The target is a putative pre-16S rRNA nuclease from Acidocella, or possibly one domain of it.

Target sequence: MPLYNLADFSAQLAPGARLLGLDPGSKRIGVALSDVNRQIASPCTTLVRAKMKQNAAEIAAIAAKEGVGGLIIGLPLDGEQKLGPRAQAARDWAHGISAATGLPVAMVDESYTTAETHERLIEAGVSRARRDEIIDKLAAQAILQKALDALRA

Starting minibinder sequence: SKLKKLGEKLKEVFESKPKWTEEEAIEVISKVAKKVGIKKEHLKKLKELAKEAFKNGESQALLEDDDFVYLFMIQVRNGNVAFSVIPVKEKQ

Backbone model:
Amino acid sequence: MPLYNLADFSAQLAPGARLLGLDPGSKRIGVALSDVNRQIASPCTTLVRAKMKQNAAEIAAIAAKEGVGGLIIGLPLDGEQKLGPRAQAARDWAHGISAATGLPVAMVDESYTTAETHERLIEAGVSRARRDEIIDKLAAQAILQKALDALRA
Amino acid sequence: SKLKKLGEKLKEVFESKPKWTEEEAIEVISKVAKKVGIKKEHLKKLKELAKEAFKNGESQALLEDDDFVYLFMIQVRNGNVAFSVIPVKEKQ
Repeated sequence: MPLYNLADFSAQLAPGARLLGLDPGSKRIGVALSDVNRQIASPCTTLVRAKMKQNAAEIAAIAAKEGVGGLIIGLPLDGEQKLGPRAQAARDWAHGISAATGLPVAMVDESYTTAETHERLIEAGVSRARRDEIIDKLAAQAILQKALDALRA
Repeated sequence: SKLKKLGEKLKEVFESKPKWTEEEAIEVISKVAKKVGIKKEHLKKLKELAKEAFKNGESQALLEDDDFVYLFMIQVRNGNVAFSVIPVKEKQ
């Protein structure tokens, strides 16, 4: 299954299907979920980065439970140098996830900030490990929200 | 961990209803607060968060019960309302 641009991606979606946002890191995968009207991205969960078979099964289970019909995956681009090693790894992972889940995938550039929330968590004495887990799902939320905003335009 | 299991049990209350009024959103947020165990004395703060979200598109705050601190997030976009409750810390 190819990776779609957002216009072609939109054509793959059943009416009322939600979208799942994914931010794959080296240790964890941030997960966010849209509403049925695809207006708002909300943080969902954080998965441990594992082998493709395990992570694809976890993502497929969430997708089945929540009525997800498509995936948005963050693409770590670098100005005009669009496909560095991190970006190519993210695209390879996106292809694998799409093939294993059977869900259409589009990628969006990562461009977001979690600084205010991170400051609140530090001030509240939240552990570094827990802060990382929370921030990862908020990053996935930002990635998904960017796609939702673009699909609406 | 206890925090991760709690987060899974509380699983985000996500309401996907076009054209929610502020009053309807406050009612839903109050129901979620009861499920989490947020004390009645904090309901005024939750109403303020909802009003802020309707004004600014989003709001967030840390609230707590006896056992946990939670991140409450409320988003409003084009008449759609969502809120998220994430347990962030177990209290000593």

Nothing was tested at the bench, so every structure and every effect on binding described here is a model's prediction.

The first step made K11E/S16A in the binder's first helix, where K11 had no lasting contact with the target and S16 rested against the target's D35. Predicted binding was essentially unchanged, and the starting design stayed. E11 formed a salt bridge with the target's K137 and the binder's E15 formed one with R18, while A16 lost touch with D35. These changes may have been minor, or may have cancelled out.

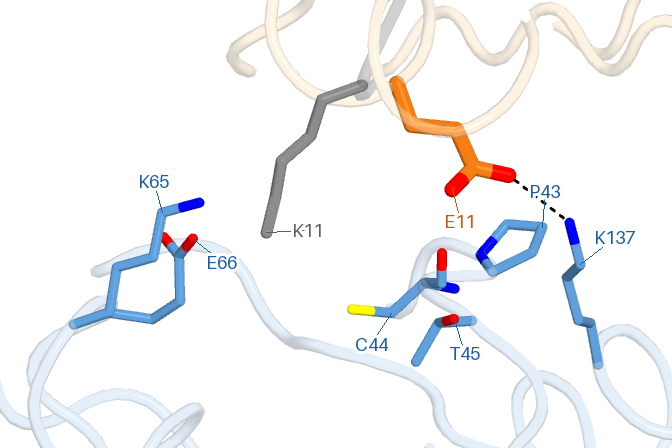
K11E near the target's K65, E66 and K137, with the old side chain gray, the new one orange and target residues blue. Each close-up shows one of several predicted models, with close polar atoms joined by dashes; the text counts only contacts that most of the models share.

Next came E12Y/V88T. The binder's E12 had grazed the target's S42, and V88, on the third strand, had nestled against the target's L121, V126 and I134. The pair was level by the score and was not kept. Y12 reached the target's L33 and E66, and T88 held the same partners as valine. Threonine has nearly the same branched shape, which probably let it fit this hydrophobic patch despite its hydroxyl.

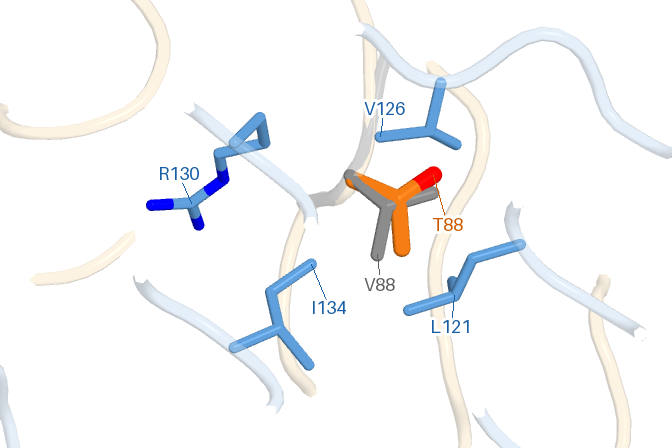
V88T with the target's L121, V126, R130 and I134.

E12R/R77A changed the same helix position along with R77, a second-strand residue that lay against the target's I40 and Q145 and formed a salt bridge with D149. The variant was neither a better nor a poorer predicted binder, and was set aside. A77 retained only I40, while R12 hydrogen-bonded to the backbone of the target's P43. Either the salt bridge was dispensable or the new bond made up for it.

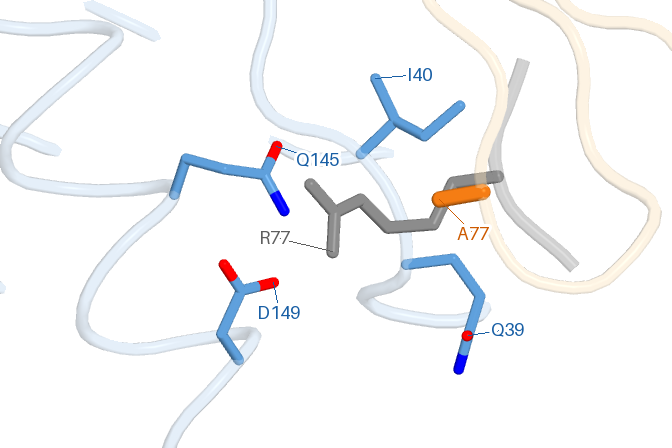
R77A with the target's Q39, I40, Q145 and D149.

In L62V/K89Q, the old first-strand leucine had leaned on the target's R120, and the lysine had touched the target's G125 and hydrogen-bonded to the backbone of A124. Predicted binding hardly moved, so neither mutation was adopted. Both new side chains only skimmed the target, although the binder's V88 gained a backbone hydrogen bond to R130. The lysine's bond appeared to be replaceable.

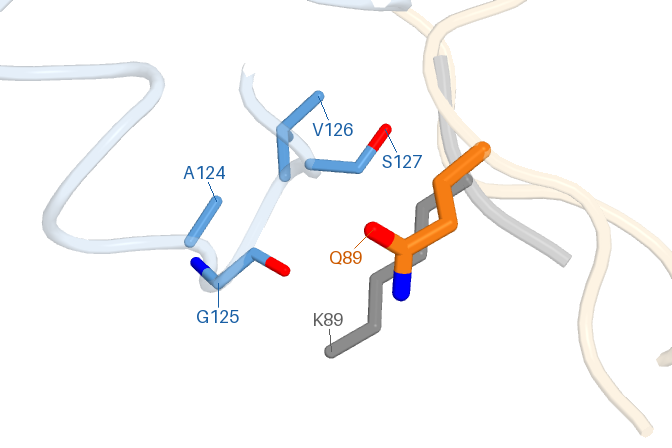
K89Q with the target's A124, G125, V126 and S127.

P87W/V88F altered neighbors on the third strand. The backbone of P87 had hydrogen-bonded to the target's R130, and V88 had occupied the patch of L121, V126 and I134. The result was a poorer predicted binder and was dropped. The binder settled in a different position, W87 lost the hydrogen bond, F88 exchanged L121 for R130, and the binder's K89 let go of A124 and G125. Two adjacent aromatic rings were probably too bulky here, though their effects could not be separated.

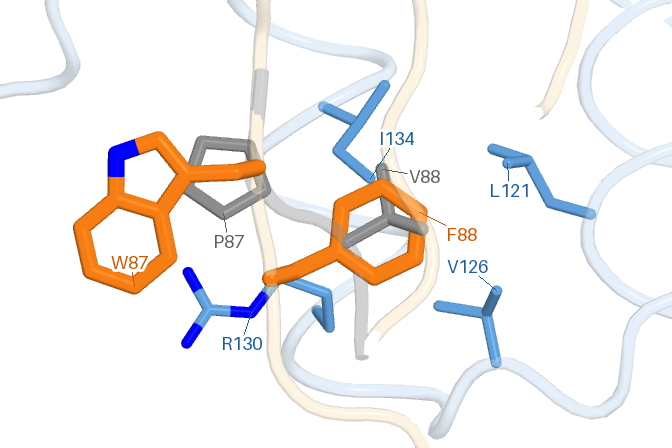
V88F and P87W with the target's L121, V126, R130 and I134.

The following step, S16K/V88L, replaced the serine beside the target's D35 and the valine on that same hydrophobic patch. It made no real difference by the score and was not retained. K16 found no stable partner, even though D35 carries the opposite charge. L88 kept valine's contacts, suggesting that the patch had room for a slightly larger aliphatic group but little to offer it.

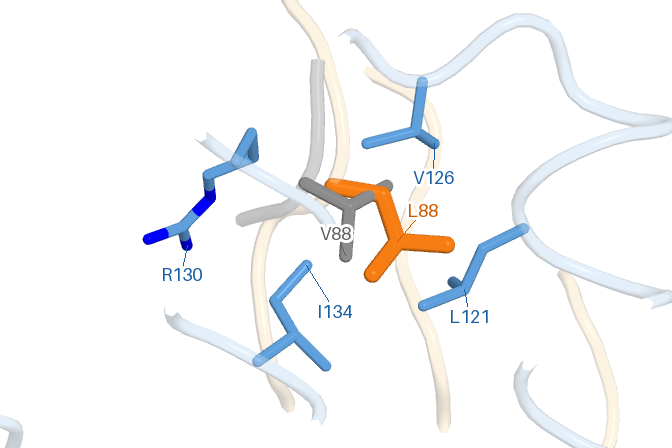
V88L with the target's L121, V126, R130 and I134.

E12V/V81F changed two binder residues that had only brushed the target, at S42 and I40 respectively. Predicted binding stayed about where it was, and so did the design. V12 made no persistent contact, and F81 remained at the fringe of I40. Adding hydrophobic surface presumably achieved little where the target could not bury it.

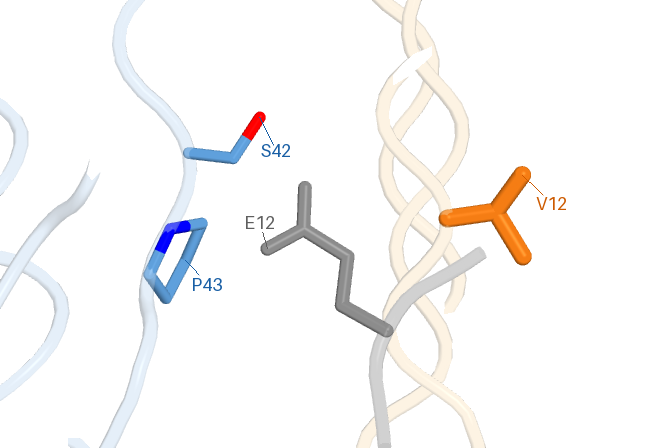
E12V with the target's S42 and P43.

L62A/R77K replaced the leucine against the target's R120 and the arginine that met I40, Q145 and D149. This pair was predicted to impair binding severely and was discarded. K77 kept the salt bridge to D149 but nothing else. A62 no longer reached R120, and the binder's Q60 lost its hydrogen bond to that arginine too. Since alanine had been tolerated at 77 in another pairing, the loosened hold on R120 was the likelier cause, although neither mutation was tried alone.

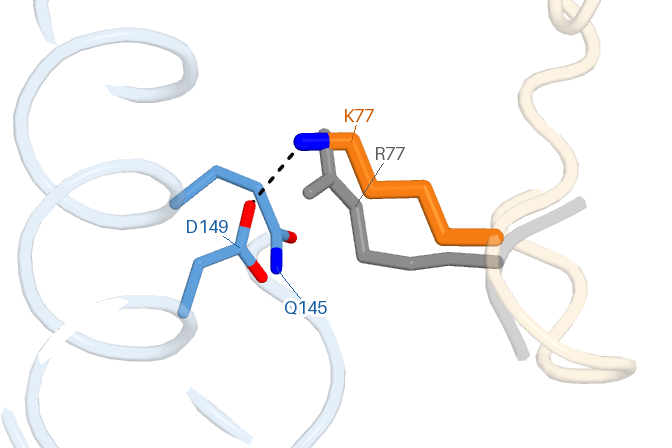
R77K with the target's Q145 and D149, the old binder laid onto the new pose.

R77E, made on its own, returned to the arginine paired with the target's D149. Predicted binding was much weaker, and the arginine stayed. The model could not place this variant reliably, so there were no contacts to interpret. A glutamate facing D149 would be expected to repel it, which could explain why reversing the charge cost so much when removing it had been tolerated.

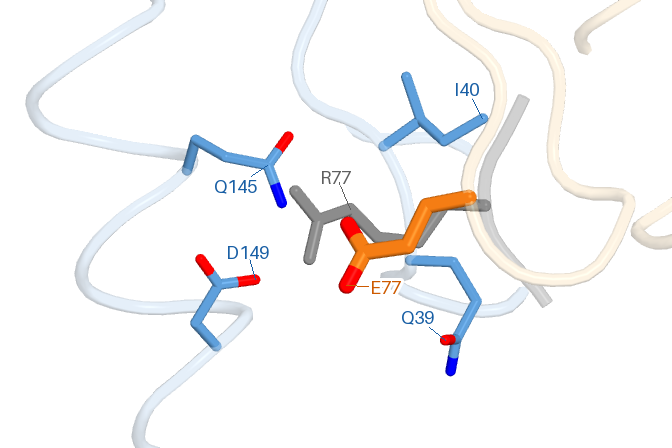
R77E with the target's Q39, I40, Q145 and D149, the variant laid onto the earlier design's pose.

Then came M73F/P87E. On the binder's second strand, M73 had touched the target's L138, while P87 supplied the backbone hydrogen bond to R130. This variant was a better predicted binder and became the best design so far. F73 lay against the target's P43 and Q141 instead of L138, and E87 preserved the backbone bond. An aromatic ring can stack well on proline, and glutamate may fit a strand more easily than proline does, so either mutation could have helped.

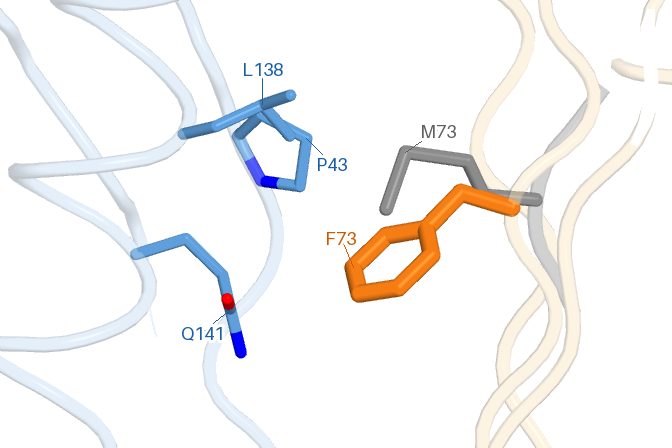
M73F with the target's P43, L138 and Q141.

N80Y was applied to that design, replacing a third-strand asparagine that touched the target's Q39 and I40. The single mutation was predicted to improve binding and was carried forward. Y80 kept those partners and extended to the target's N37, while the binder's Q60 drew closer to T117. The broad ring probably covered this stretch of the target more fully than the short amide could.

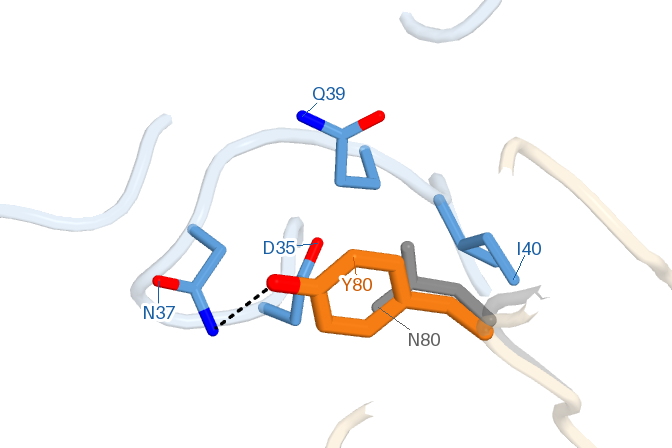
N80Y with the target's D35, N37, Q39 and I40.

Y80V/I86R changed that tyrosine, which spanned the target's N37, Q39 and I40, and an isoleucine resting on the target's P43. It was far inferior by the score and was rejected. V80 reached only I40, and R86 sat near the target's positively charged K137. The binder's F73 also left P43, and Q75 lost its hydrogen bond to the backbone of A41. Reduced coverage and charge repulsion were both plausible causes.

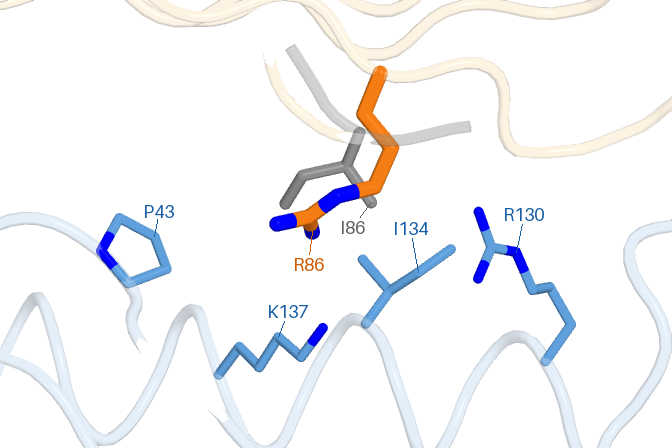
I86R with the target's P43, R130, I134 and K137.

In K4I/V88A, the helix lysine had no regular partner on the target, whereas the valine still met L121, V126 and I134. Predicted binding matched that of the best design so far, which remained in place. I4 made no lasting contact and A88 touched the patch only lightly, but the binder's I86 now reached I134 and F73 reached L138. Nearby residues may have compensated for the smaller side chain.

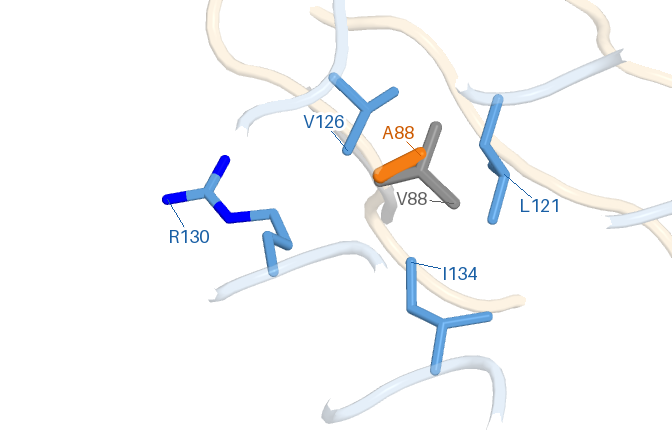
V88A with the target's L121, V126, R130 and I134.

L62P/Y80F revisited the leucine beside the target's R120 and the tyrosine across N37, Q39 and I40. The outcome was a much poorer predicted binder, and both mutations were abandoned. F80 kept all of tyrosine's partners, while P62 scarcely reached R120. Proline lacks a backbone NH and often disrupts strands, making it the stronger suspect, though a role for the missing tyrosine hydroxyl could not be excluded.

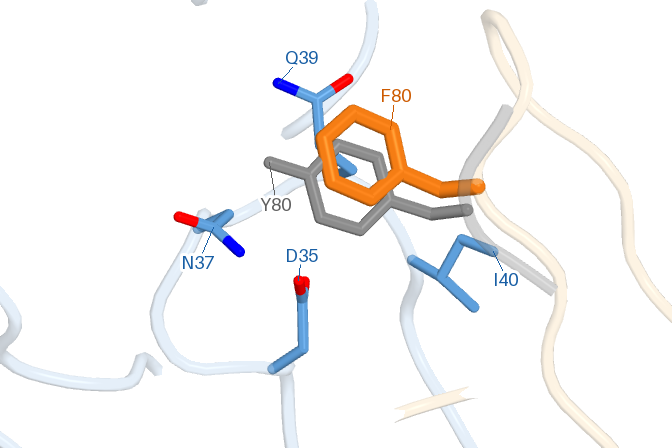
Y80F with the target's D35, N37, Q39 and I40.

Q60Y/L62M changed two first-strand residues. Q60 had hydrogen-bonded to the target's T117 and R120, and L62 had lain against R120. Predicted binding fell sharply, and the pair was not kept. Y60 lost the hydrogen bond to R120 while reaching L138, and M62 moved to V126. The whole binder was displaced, taking its Q75 off I40 and its S84 off P43. The new side chains seemed to gain local contacts at the expense of the overall fit.

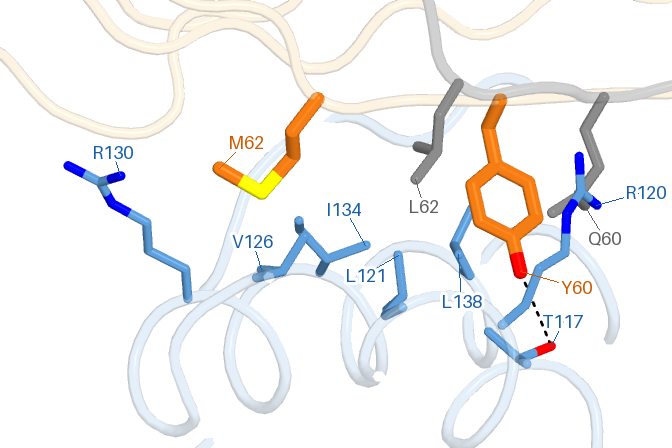
Q60Y and L62M with the target's T117, R120, L121, V126, R130, I134 and L138.

F73M/Y80N restored two starting residues, replacing the ring against the target's P43 and Q141 and the ring across N37, Q39 and I40. The variant was inferior by the score, so both aromatics stayed. M73 touched P43 and L138 but not Q141, and N80 fell short of N37. Because E87 was still present, the comparison supported the value of the two rings together.

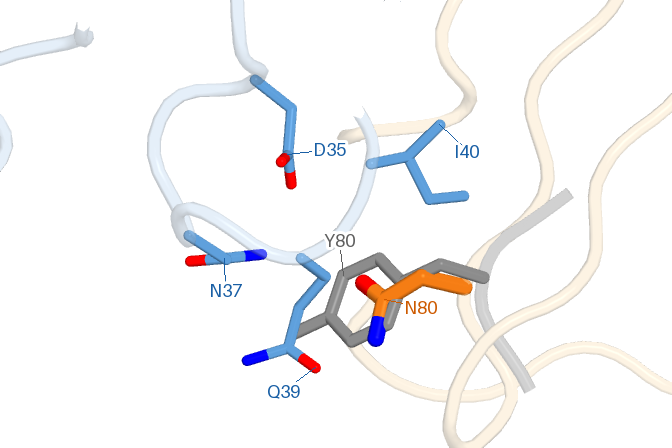
Y80N with the target's D35, N37, Q39 and I40.

Q60E altered only the glutamine that hydrogen-bonded to the target's T117 and R120. It left predicted binding much the same and was not adopted. E60 kept the bond to T117 and formed a salt bridge with R120. With almost identical shapes, the amide and the carboxylate apparently served equally well, perhaps because the extra attraction was offset by the cost of stripping water from a charge.

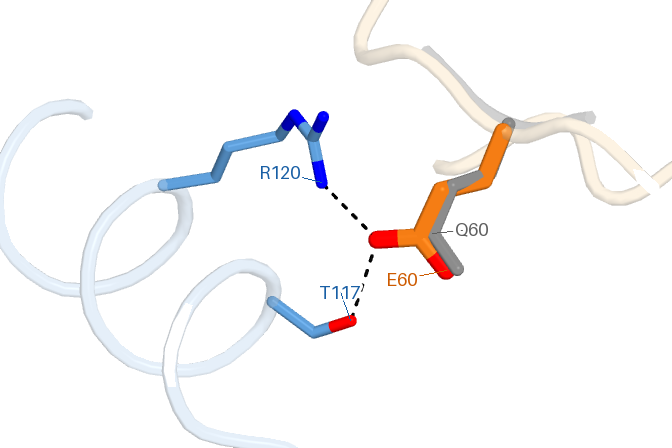
Q60E with the target's T117 and R120.

A82G/V88A trimmed two third-strand residues, the alanine against the target's I40 and the valine against L121, V126 and I134. Predicted binding was stronger, and both mutations were kept. G82 and A88 made only glancing contacts, while the binder's I86 gained I134 and R77 lay more closely against D149. Smaller side chains may have let the strands settle closer, but the contacts did not clearly explain the gain. V88A had been neutral alongside K4I, which hinted at a role for A82G without isolating it.

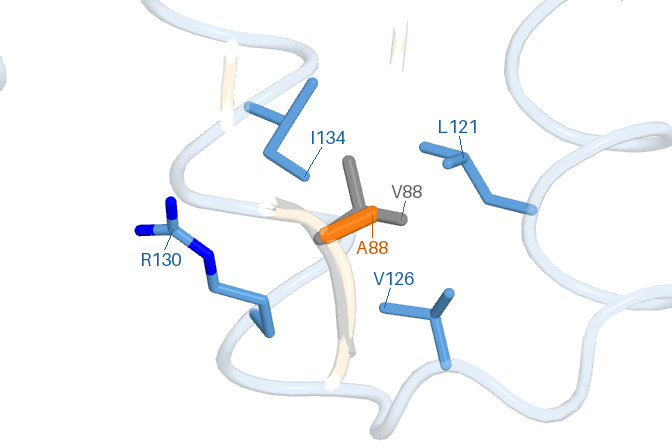
V88A with the target's L121, V126, R130 and I134.

The best design overall carried M73F/N80Y/A82G/P87E/V88A. It was a far better predicted binder than the starting design, and its interface was modelled with confidence.

Final sequence: SKLKKLGEKLKEVFESKPKWTEEEAIEVISKVAKKVGIKKEHLKKLKELAKEAFKNGESQALLEDDDFVYLFFIQVRNGYVGFSVIEAKEKQ

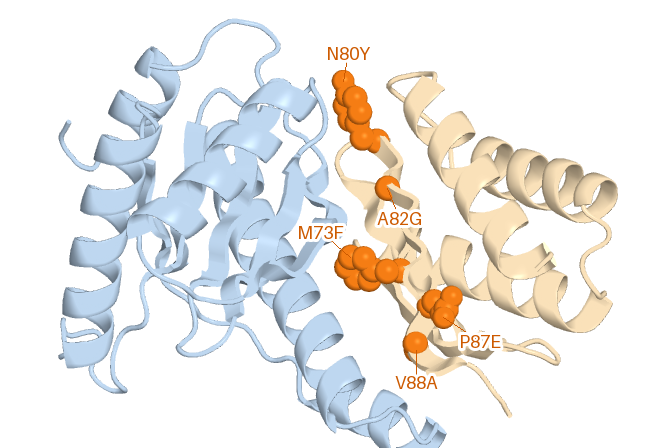
The final complex, with the target pale blue, the binder pale orange and side chains that differ from the start as orange spheres.

Against this target, the predictions favored an interface carried by the binder's strands, with little to gain from the helix mutations tried. They favored aromatic rings at binder position 80, across the target's N37, Q39 and I40, and at 73, against P43 and Q141, with the clearest evidence for Y80. The target's T117 and R120 were suited by glutamine or glutamate at binder position 60, supported by leucine or valine at 62. Arginine at 77 complemented the target's D149, and isoleucine at 86 covered P43 and I134. The binder's Q75 and E87 held hydrogen bonds to the target's A41 backbone and R130, respectively. Small residues at 82 and 88 did well together, although 88 also accepted valine, threonine and leucine.

The clearest thing to avoid was a negative charge at binder position 77. With less certainty, because they came in pairs, the predictions also argued against alanine or proline at 62, tyrosine at 60 with methionine at 62, valine at 80 with arginine at 86, and large aromatics side by side at 87 and 88.